# Substitutions in a nanobody against an SMI1 / KNR4 family protein

The target is an SMI1 / KNR4 family protein from Methanobacterium.

Target sequence: MKESYPDQFMVSYENKKKSYLFNLKWEDTHLVLKELSDDQPDMQENITPTASEWLDFWHRMDEIGIWDWYGEYIMTCSDACMEGDEWEIHILYGDVRIESYGANSYPSTFREFVKSLEELTGVVIEFIQED

Starting nanobody, numbered sequentially along the chain: QVQLVESGGGLVQAGDSLRLSCAASGLTISTYVMGWFRQAPGREREFVASISWAGRLEYGTDSVKGRFAISRDNAKNTMYLQMNSLKPEDTAVYYCAADDGWGFDRDYDYWGQGTQVTVSS

Predicted starting complex, target first:
């Protein structure tokens, strides 16, 4: 049994203003990344982080306190704020787990989580380009 | 081999409650987007409710929202639909379905055989 790999790993992000969707899902032995946008061909890629890269990621997850995030982070908008972003996370790794989702609202360490995803996968995730 | 098996349907009076169950085997419901659909005679199948990987809930129409509640028990690998304040217009065959969560549109890959709910006035 390899201690570096997740048991379950799903991350989803959608930005409706930019018509952008990012999905990352663990499929047995690798991550499958799927990106959809209006301006680009759909992209799907298999990513196999090394055991060391996974262990660095989990250490970062402990540091940011992901396992203590709330189950939901919702900021409701008036009708004038019709579109925004939505995100969902489902991770099971050994004894720890997180199921969390949000709309236009984030835990305080969300940016560090996204940076950790970029380091793990080697790709730039467009929902972090601001600020 | 994936199986989704609905149960809990039946004949009830307007105003009654029912709880539908969808027992899954061959897949782990916590890694799918699970949904309920219904189809009345002579009507197109309509979306009722769904629950995502992270537990996010969606409901199809305003008439369903507030009366129906979707939930799941990951340890039992079972999804539920609690239906309260039932009306004759809720009469339909109810189906559970599972979508692996890829793509823009919900493209449910697996379907149960359905359970009949009949609400008399």
């Amino acid at each position: 049994m390899k201690e570096s790999y997740p048991d379950q790993f799903m991350v989803s992000y959608e930005n409706k203003k930019k018509s952008y969707l990012f999905n990352l899902k663990w499929e047995d032995t690798h991550l499958v990344l799927k990106e959809l946008s209006d301006d680009q061909p759909d992209m799907q890629e298999n990513i196999t982080p090394t055991a060391s890269e996974w262990l660095d990621f989990w250490h970062r997850m402990d540091e940011i306190g992901i396992w203590d995030w709330y189950g939901e982070y919702i900021m409701t908008c008036s009708d004038a704020c019709m579109e925004g972003d939505e995100w969902e996370i489902h991770i099971l790794y050994g004894d720890v787990r997180i199921e969390s989702y949000g709309a236009n609202s984030y835990p305080s360490t969300f940016r560090e989580f996204v940076k950790s995803l970029e380091e793990l996968t080697g790709v730039v995730i467009e929902f972090i380009q601001e600020d | 081999q994936v199986q989704l098996v609905e149960s809990g349907g039946g004949l009830v009076q307007a105003g009654d409650s029912l709880r539908l169950s969808c027992a899954a085997s061959g897949l782990t419901i916590s890694t799918y987007v699970m949904g309920w659909f219904r189809q009345a005679p002579g009507r197109e199948r309509e979306f009722v409710a769904s629950i995502s990987w992270a537990g996010r809930l969606e409901y199809g129409t305003d008439s369903v929202k507030g009366r129906f509640a979707i939930s799941r028990d990951n340890a039992k690998n079972t999804m539920y639909l609690q239906m309260n304040s039932l009306k004759p217009e809720d009469t339909a065959v109810y189906y559970c379905a599972a979508d692996d969560g890829w793509g823009f549109d919900r493209d449910y890959d697996y379907w149960g055989q359905g359970t009949q709910v009949t609400v008399s006035s």

All structures and binding effects here are computed rather than measured, and they may be mistaken.

## CDR2 and its flanking loops

Round 1 changes binder Arg56 to Gln and Gly103 to Ala. Arg56, in CDR2, forms a salt bridge with target Glu86 and rests against Tyr101, while Gly103, in CDR3, grazes target Leu21 and Leu36. The variant's complex is likely looser than that of the parent sequence, the best design so far. No reliable binding geometry emerges. Losing the charge pair is a plausible cause, though the added methyl group could also matter.

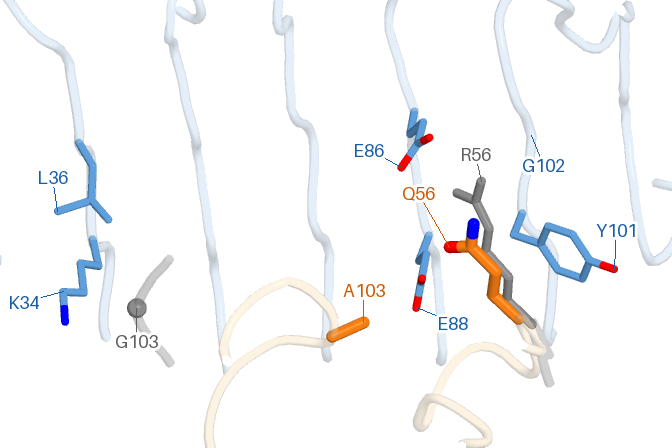
Arg56 to Gln and Gly103 to Ala, laid onto the parent's pose near target Glu86, Tyr101 and Leu36, with old side chains gray, new ones orange and target residues blue. The close-ups each come from a single predicted structure, whose polar contacts are dashed; the text follows the consensus of the predictions, so the two can differ.

Round 2 changes binder Ser52 to Lys and Trp102 to Lys. Ser52 hydrogen-bonds to target Glu88, and Trp102 lies against target Lys34. Introducing both lysines decreases predicted affinity and leaves the binder's placement uncertain. Lys52 may be too long for the serine's site, or Lys102 may be repelled by target Lys34.

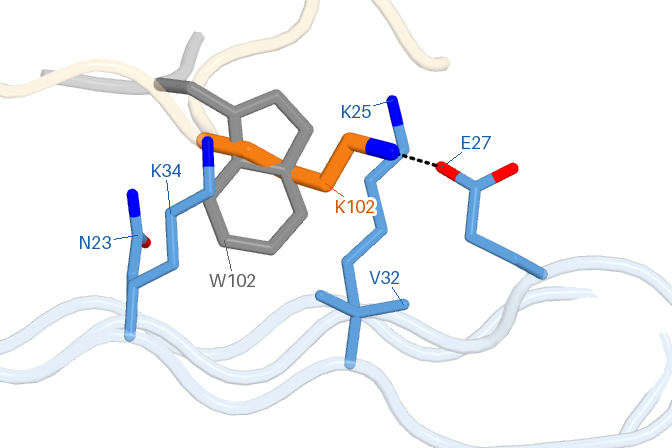
Trp102 to Lys, with target Asn23, Lys25 and Lys34.

Round 3 changes only binder Ser52, the partner of target Glu88, to Ala. This variant's interface is predicted to bind worse, with no dependable pose. Alanine is essentially serine without its hydroxyl, so the hydrogen bond probably helps hold CDR2 in place.

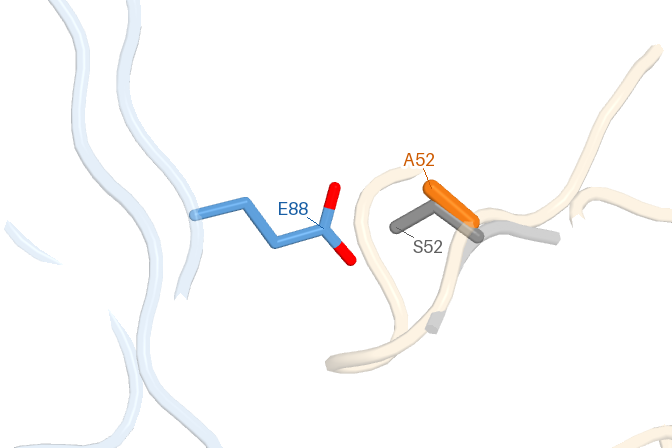
Ser52 to Ala, with target Glu88.

Round 4 changes binder Thr31 to Asp and Ala54 to Ser. Thr31, in CDR1, touches target Gln8 and Met10, and Ala54 nestles against target Glu88, Ser100 and Tyr101. The complex is likely looser than with the parent sequence, and its arrangement is unresolved. Both substitutions add polarity at packing sites, which may carry a cost in shedding water.

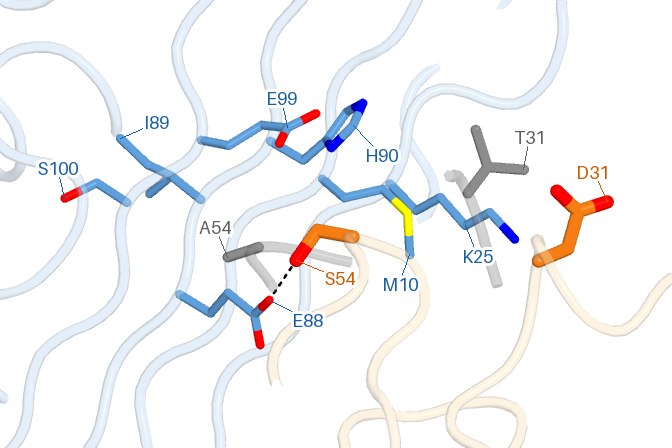
Thr31 to Asp and Ala54 to Ser, with target Met10, Glu88 and Ser100.

## Around target Met10 and His90

Round 5 changes binder Trp53 to Phe and Asp100 to Glu. Trp53 sits against target Met10 and His90, with a backbone hydrogen bond to His90, while Asp100 only brushes target Lys25. Introducing the pair increases predicted affinity, and this variant becomes the parent sequence.

Phe53 keeps the tryptophan's contacts and adds target Glu88 and Ile89, and binder Ser30 gains a backbone hydrogen bond to His90. Glu100 makes only glancing contact with target Met10. The smaller ring may seat more snugly on these strands, although the two substitutions' contributions cannot be separated.

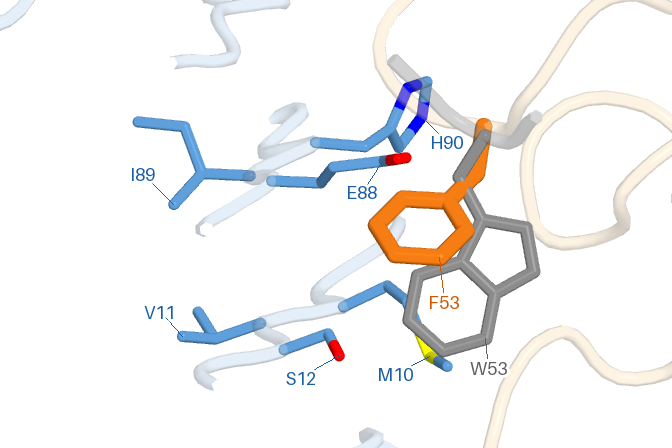
Trp53 to Phe, with target Met10, Glu88, Ile89 and His90.

Round 6 changes binder Ser30 to Asn and Gly101 to Asn. Ser30 hydrogen-bonds to target Gln8 and, through a backbone link, to His90; Gly101 now hardly reaches target Asn23. The interface is predicted to bind better, so both asparagines are carried forward.

Asn30 keeps a bond to Gln8 and leans on His90. Asn101 makes a backbone hydrogen bond to target Asn23 and a hydrogen bond to Lys34. Binder Thr31 trades its packing on target Gln8 for a backbone bond to Lys25, and binder Trp102 leaves target Val32 and Lys34 while gaining Leu24. The new polar links may anchor the loops better, but neither asparagine can be credited alone.

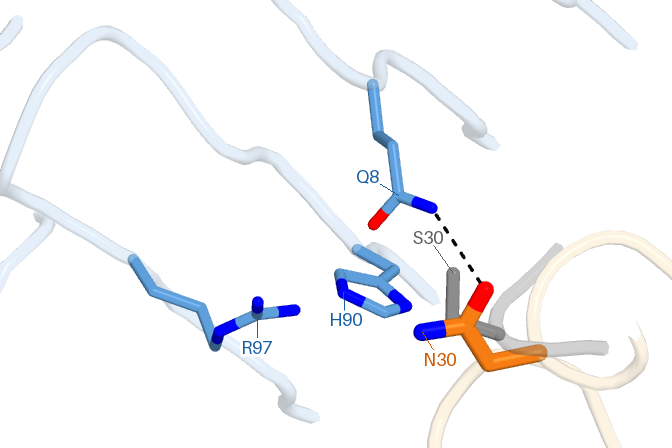
Ser30 to Asn, with target Gln8, His90 and Arg97.

Round 7 changes binder Phe53 to Tyr. The phenyl ring now contacts target Met10, Ser12, Glu88, Ile89 and His90. The complex bearing Tyr53 is likely looser than with the parent sequence.

The added hydroxyl bonds to target Ser12, and binder Thr31 regains target Gln8. However, the ring loses Ile89, and binder Trp102 comes away from target Met10, Leu24 and Lys25. A new hydrogen bond apparently does not repay this disturbed packing.

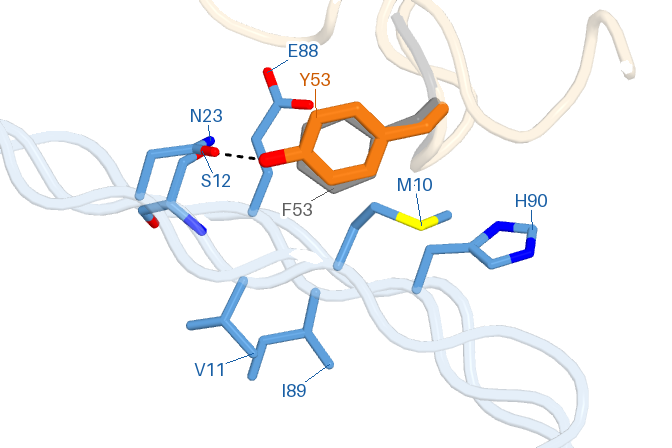
Phe53 to Tyr, with target Met10, Ser12, Ile89 and His90.

## Across the target's strands, from Glu88 to Leu36

Round 8 changes binder Ser52, still bonded to target Glu88, to Asn. Introducing Asn52 sharply decreases predicted affinity, and no credible pose is found. Asparagine can also donate hydrogen bonds, so together with the alanine result this suggests that the site needs a donor as compact as serine.

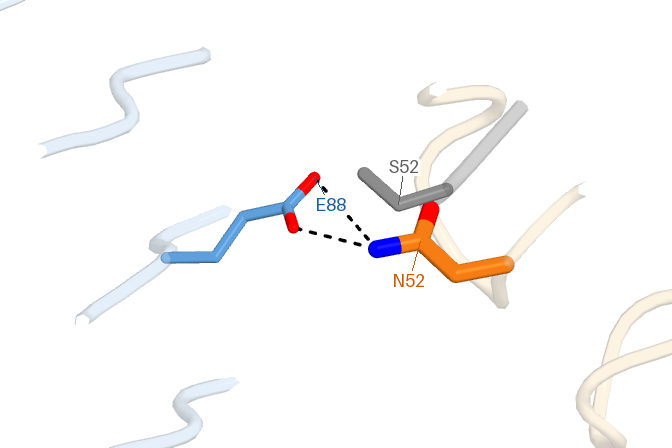
Ser52 to Asn, with target Glu88.

Round 9 changes binder Thr31 to Ala and Phe104 to Asp. Thr31 touches target Met10 and has its backbone bond to Lys25, while Phe104, in CDR3, covers target Leu21, Lys34, Glu35 and Leu36. The interface is predicted to bind far worse, and the binder cannot be placed reliably. A carboxylate is a poor partner for leucines, especially beside a glutamate, though trimming Thr31 may contribute.

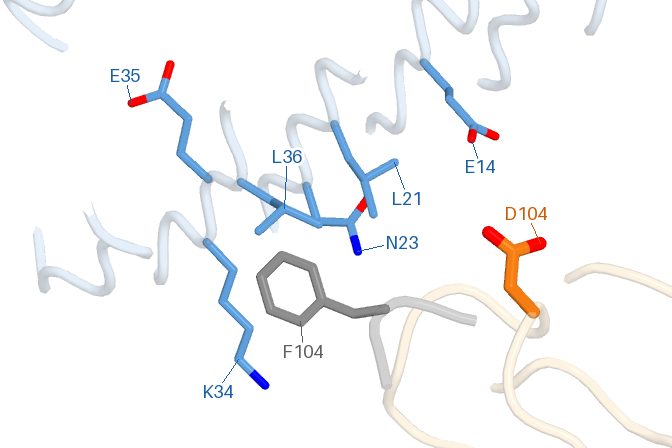
Phe104 to Asp, laid onto the parent's pose, with target Leu21, Lys34, Glu35 and Leu36.

Round 10 changes binder Asn30 to Ser and Phe53 to Trp, restoring their starting identities. Asn30 engages target Gln8 and His90, and Phe53 fills the patch around target Met10 and Ile89. The complex is likely much looser than with the parent sequence, with no settled geometry. Both residues were accommodated at the start, so their effect may depend on the altered CDR3. The contacts do not explain so large a drop.

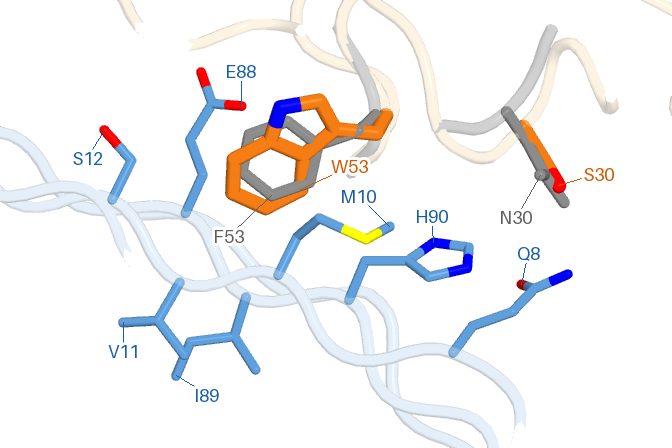
Asn30 to Ser and Phe53 to Trp, with target Gln8, Met10 and His90.

Round 11 changes binder Phe53 to Leu and Gly55 to Asp. Phe53 spans target Met10 and His90, whereas Gly55 just skims target Tyr101. Introducing these substitutions greatly decreases predicted affinity and leaves the docking in doubt. Leucine lacks a flat aromatic face, and aspartate may strain the CDR2 turn or bring negative charge toward an acidic surface.

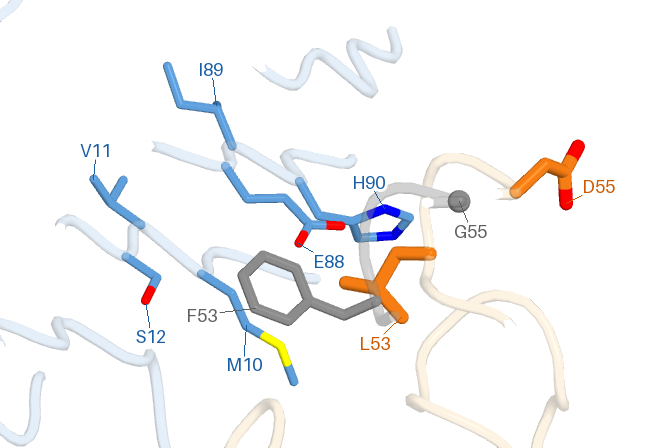
Phe53 to Leu and Gly55 to Asp, with target Met10, Glu88 and His90.

Round 12 changes binder Ala54 to Pro and Phe104 to Leu. Ala54 lies against target Glu88 and Tyr101, and Phe104 against the patch around target Leu21 and Leu36. The interface is predicted to bind far worse, without a trustworthy pose. Proline could distort CDR2, or leucine could cover too little of the patch.

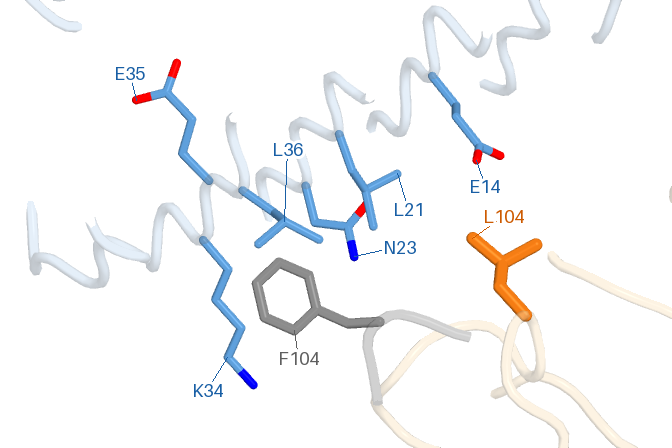
Phe104 to Leu, laid onto the parent's pose, with target Leu21, Lys34 and Leu36.

Round 13 changes binder Arg56 to Gly. The arginine pairs with target Glu86 and also lies along Glu88 and Tyr101. The complex is likely much looser than with the parent sequence, and no clear binding mode appears. This lone substitution points to Arg56 as an anchor, probably through both its charge and its long side chain, consistent with round 1.

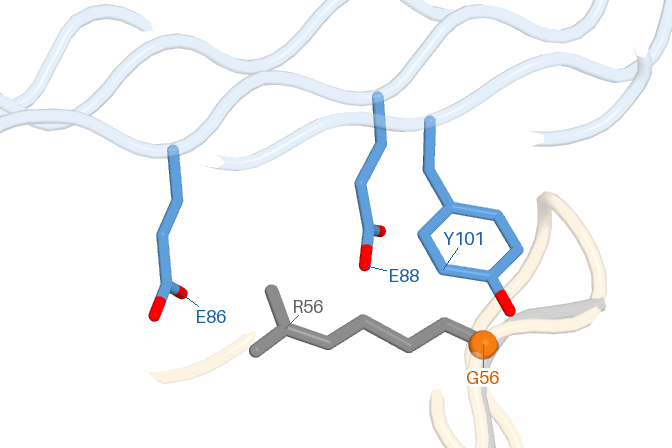
Arg56 to Gly, with target Glu86, Glu88 and Tyr101.

## CDR1 and the surface near target Gln8

Round 14 changes binder Thr31 to Asp and Phe53 to Trp. Both parent residues touch target Met10, with Thr31 also linked to Lys25 and Phe53 to His90. Introducing the pair strongly decreases predicted affinity, and the binder's position is undetermined. Each substitution has already appeared in a less favorable variant, so the bulkier ring, the short carboxylate or both could be responsible.

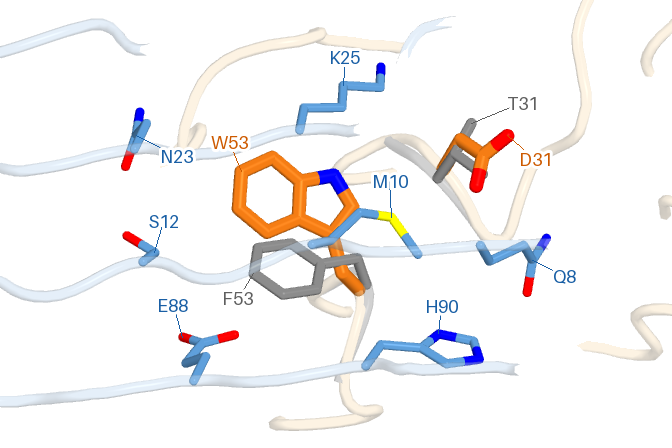
Thr31 to Asp and Phe53 to Trp, laid onto the parent's pose, with target Met10, Lys25 and His90.

Round 15 changes binder Thr31, which touches target Met10 and has a backbone bond to Lys25, to Glu. The interface is predicted to bind better, and the variant becomes the parent sequence.

Glu31 forms a salt bridge with target Lys25, hydrogen-bonds to Gln8, and lies against both of these and Met10. Its extra methylene may provide reach and packing that aspartate lacks, though Asp31 never appears on its own.

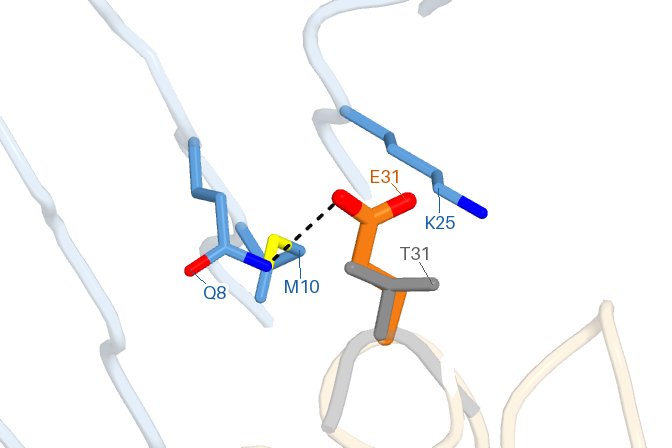
Thr31 to Glu, with target Gln8, Met10 and Lys25.

Round 16 changes binder Asn30 to Tyr. Asn30 hydrogen-bonds to target Gln8 and rests on His90. The complex bearing Tyr30 is likely much looser than with the parent sequence.

Tyr30 keeps both interactions and adds packing against target Gln8 and Met10, but binder Glu31 loses its hold on Gln8. The ring may crowd out its neighbor, although that only partly explains a drop of this size.

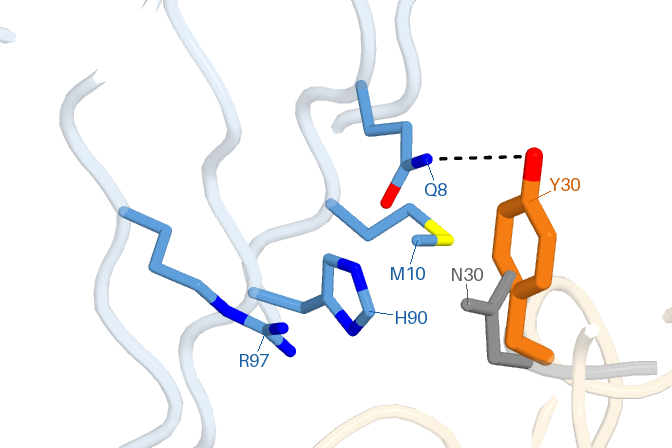
Asn30 to Tyr, with target Gln8, Met10 and His90.

## What this target wants from a binder

The best design is that of round 15, carrying Ser30 to Asn, Thr31 to Glu, Trp53 to Phe, Asp100 to Glu and Gly101 to Asn. It is predicted to bind far better than the starting nanobody, with a confidently modelled interface.

Final sequence: QVQLVESGGGLVQAGDSLRLSCAASGLTINEYVMGWFRQAPGREREFVASISFAGRLEYGTDSVKGRFAISRDNAKNTMYLQMNSLKPEDTAVYYCAADENWGFDRDYDYWGQGTQVTVSS

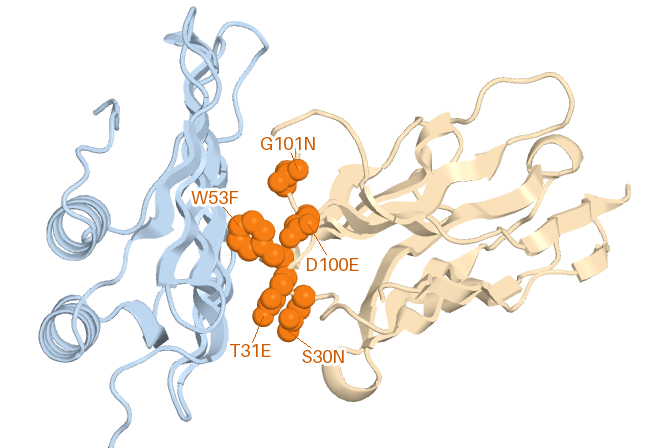
The final complex, with the target pale blue, the binder pale orange and the side chains that differ from the start as orange spheres.

The predictions favor aromatic packing on the target's strands. Binder Phe53 covers target Met10, Ile89 and His90, Trp102 lies across Met10, Ser12 and Asn23 through Lys25, and Phe104 covers Leu21 and Leu36. The evidence for Trp102 and Phe104 comes from contacts and paired substitutions only.

Around these rings, the predictions favor matched charges and well-sized polar groups. Binder Arg56 pairs with target Glu86, Glu31 with Lys25, and the untested framework residue Arg72 with Glu99. Binder Ser52 offers a small hydroxyl to target Glu88, Asn30 bonds to Gln8, and Asn101 bonds to Asn23 and Lys34, while the compact Ala54 fits against Glu88 and Tyr101. Binder Glu100 has no demonstrated benefit of its own and sits near the like charge of target Glu27.

The predictions argue against replacing Ser52, stripping away Arg56, or putting tyrosine at binder position 30 or 53, where new contacts come at the expense of those a neighbor already makes.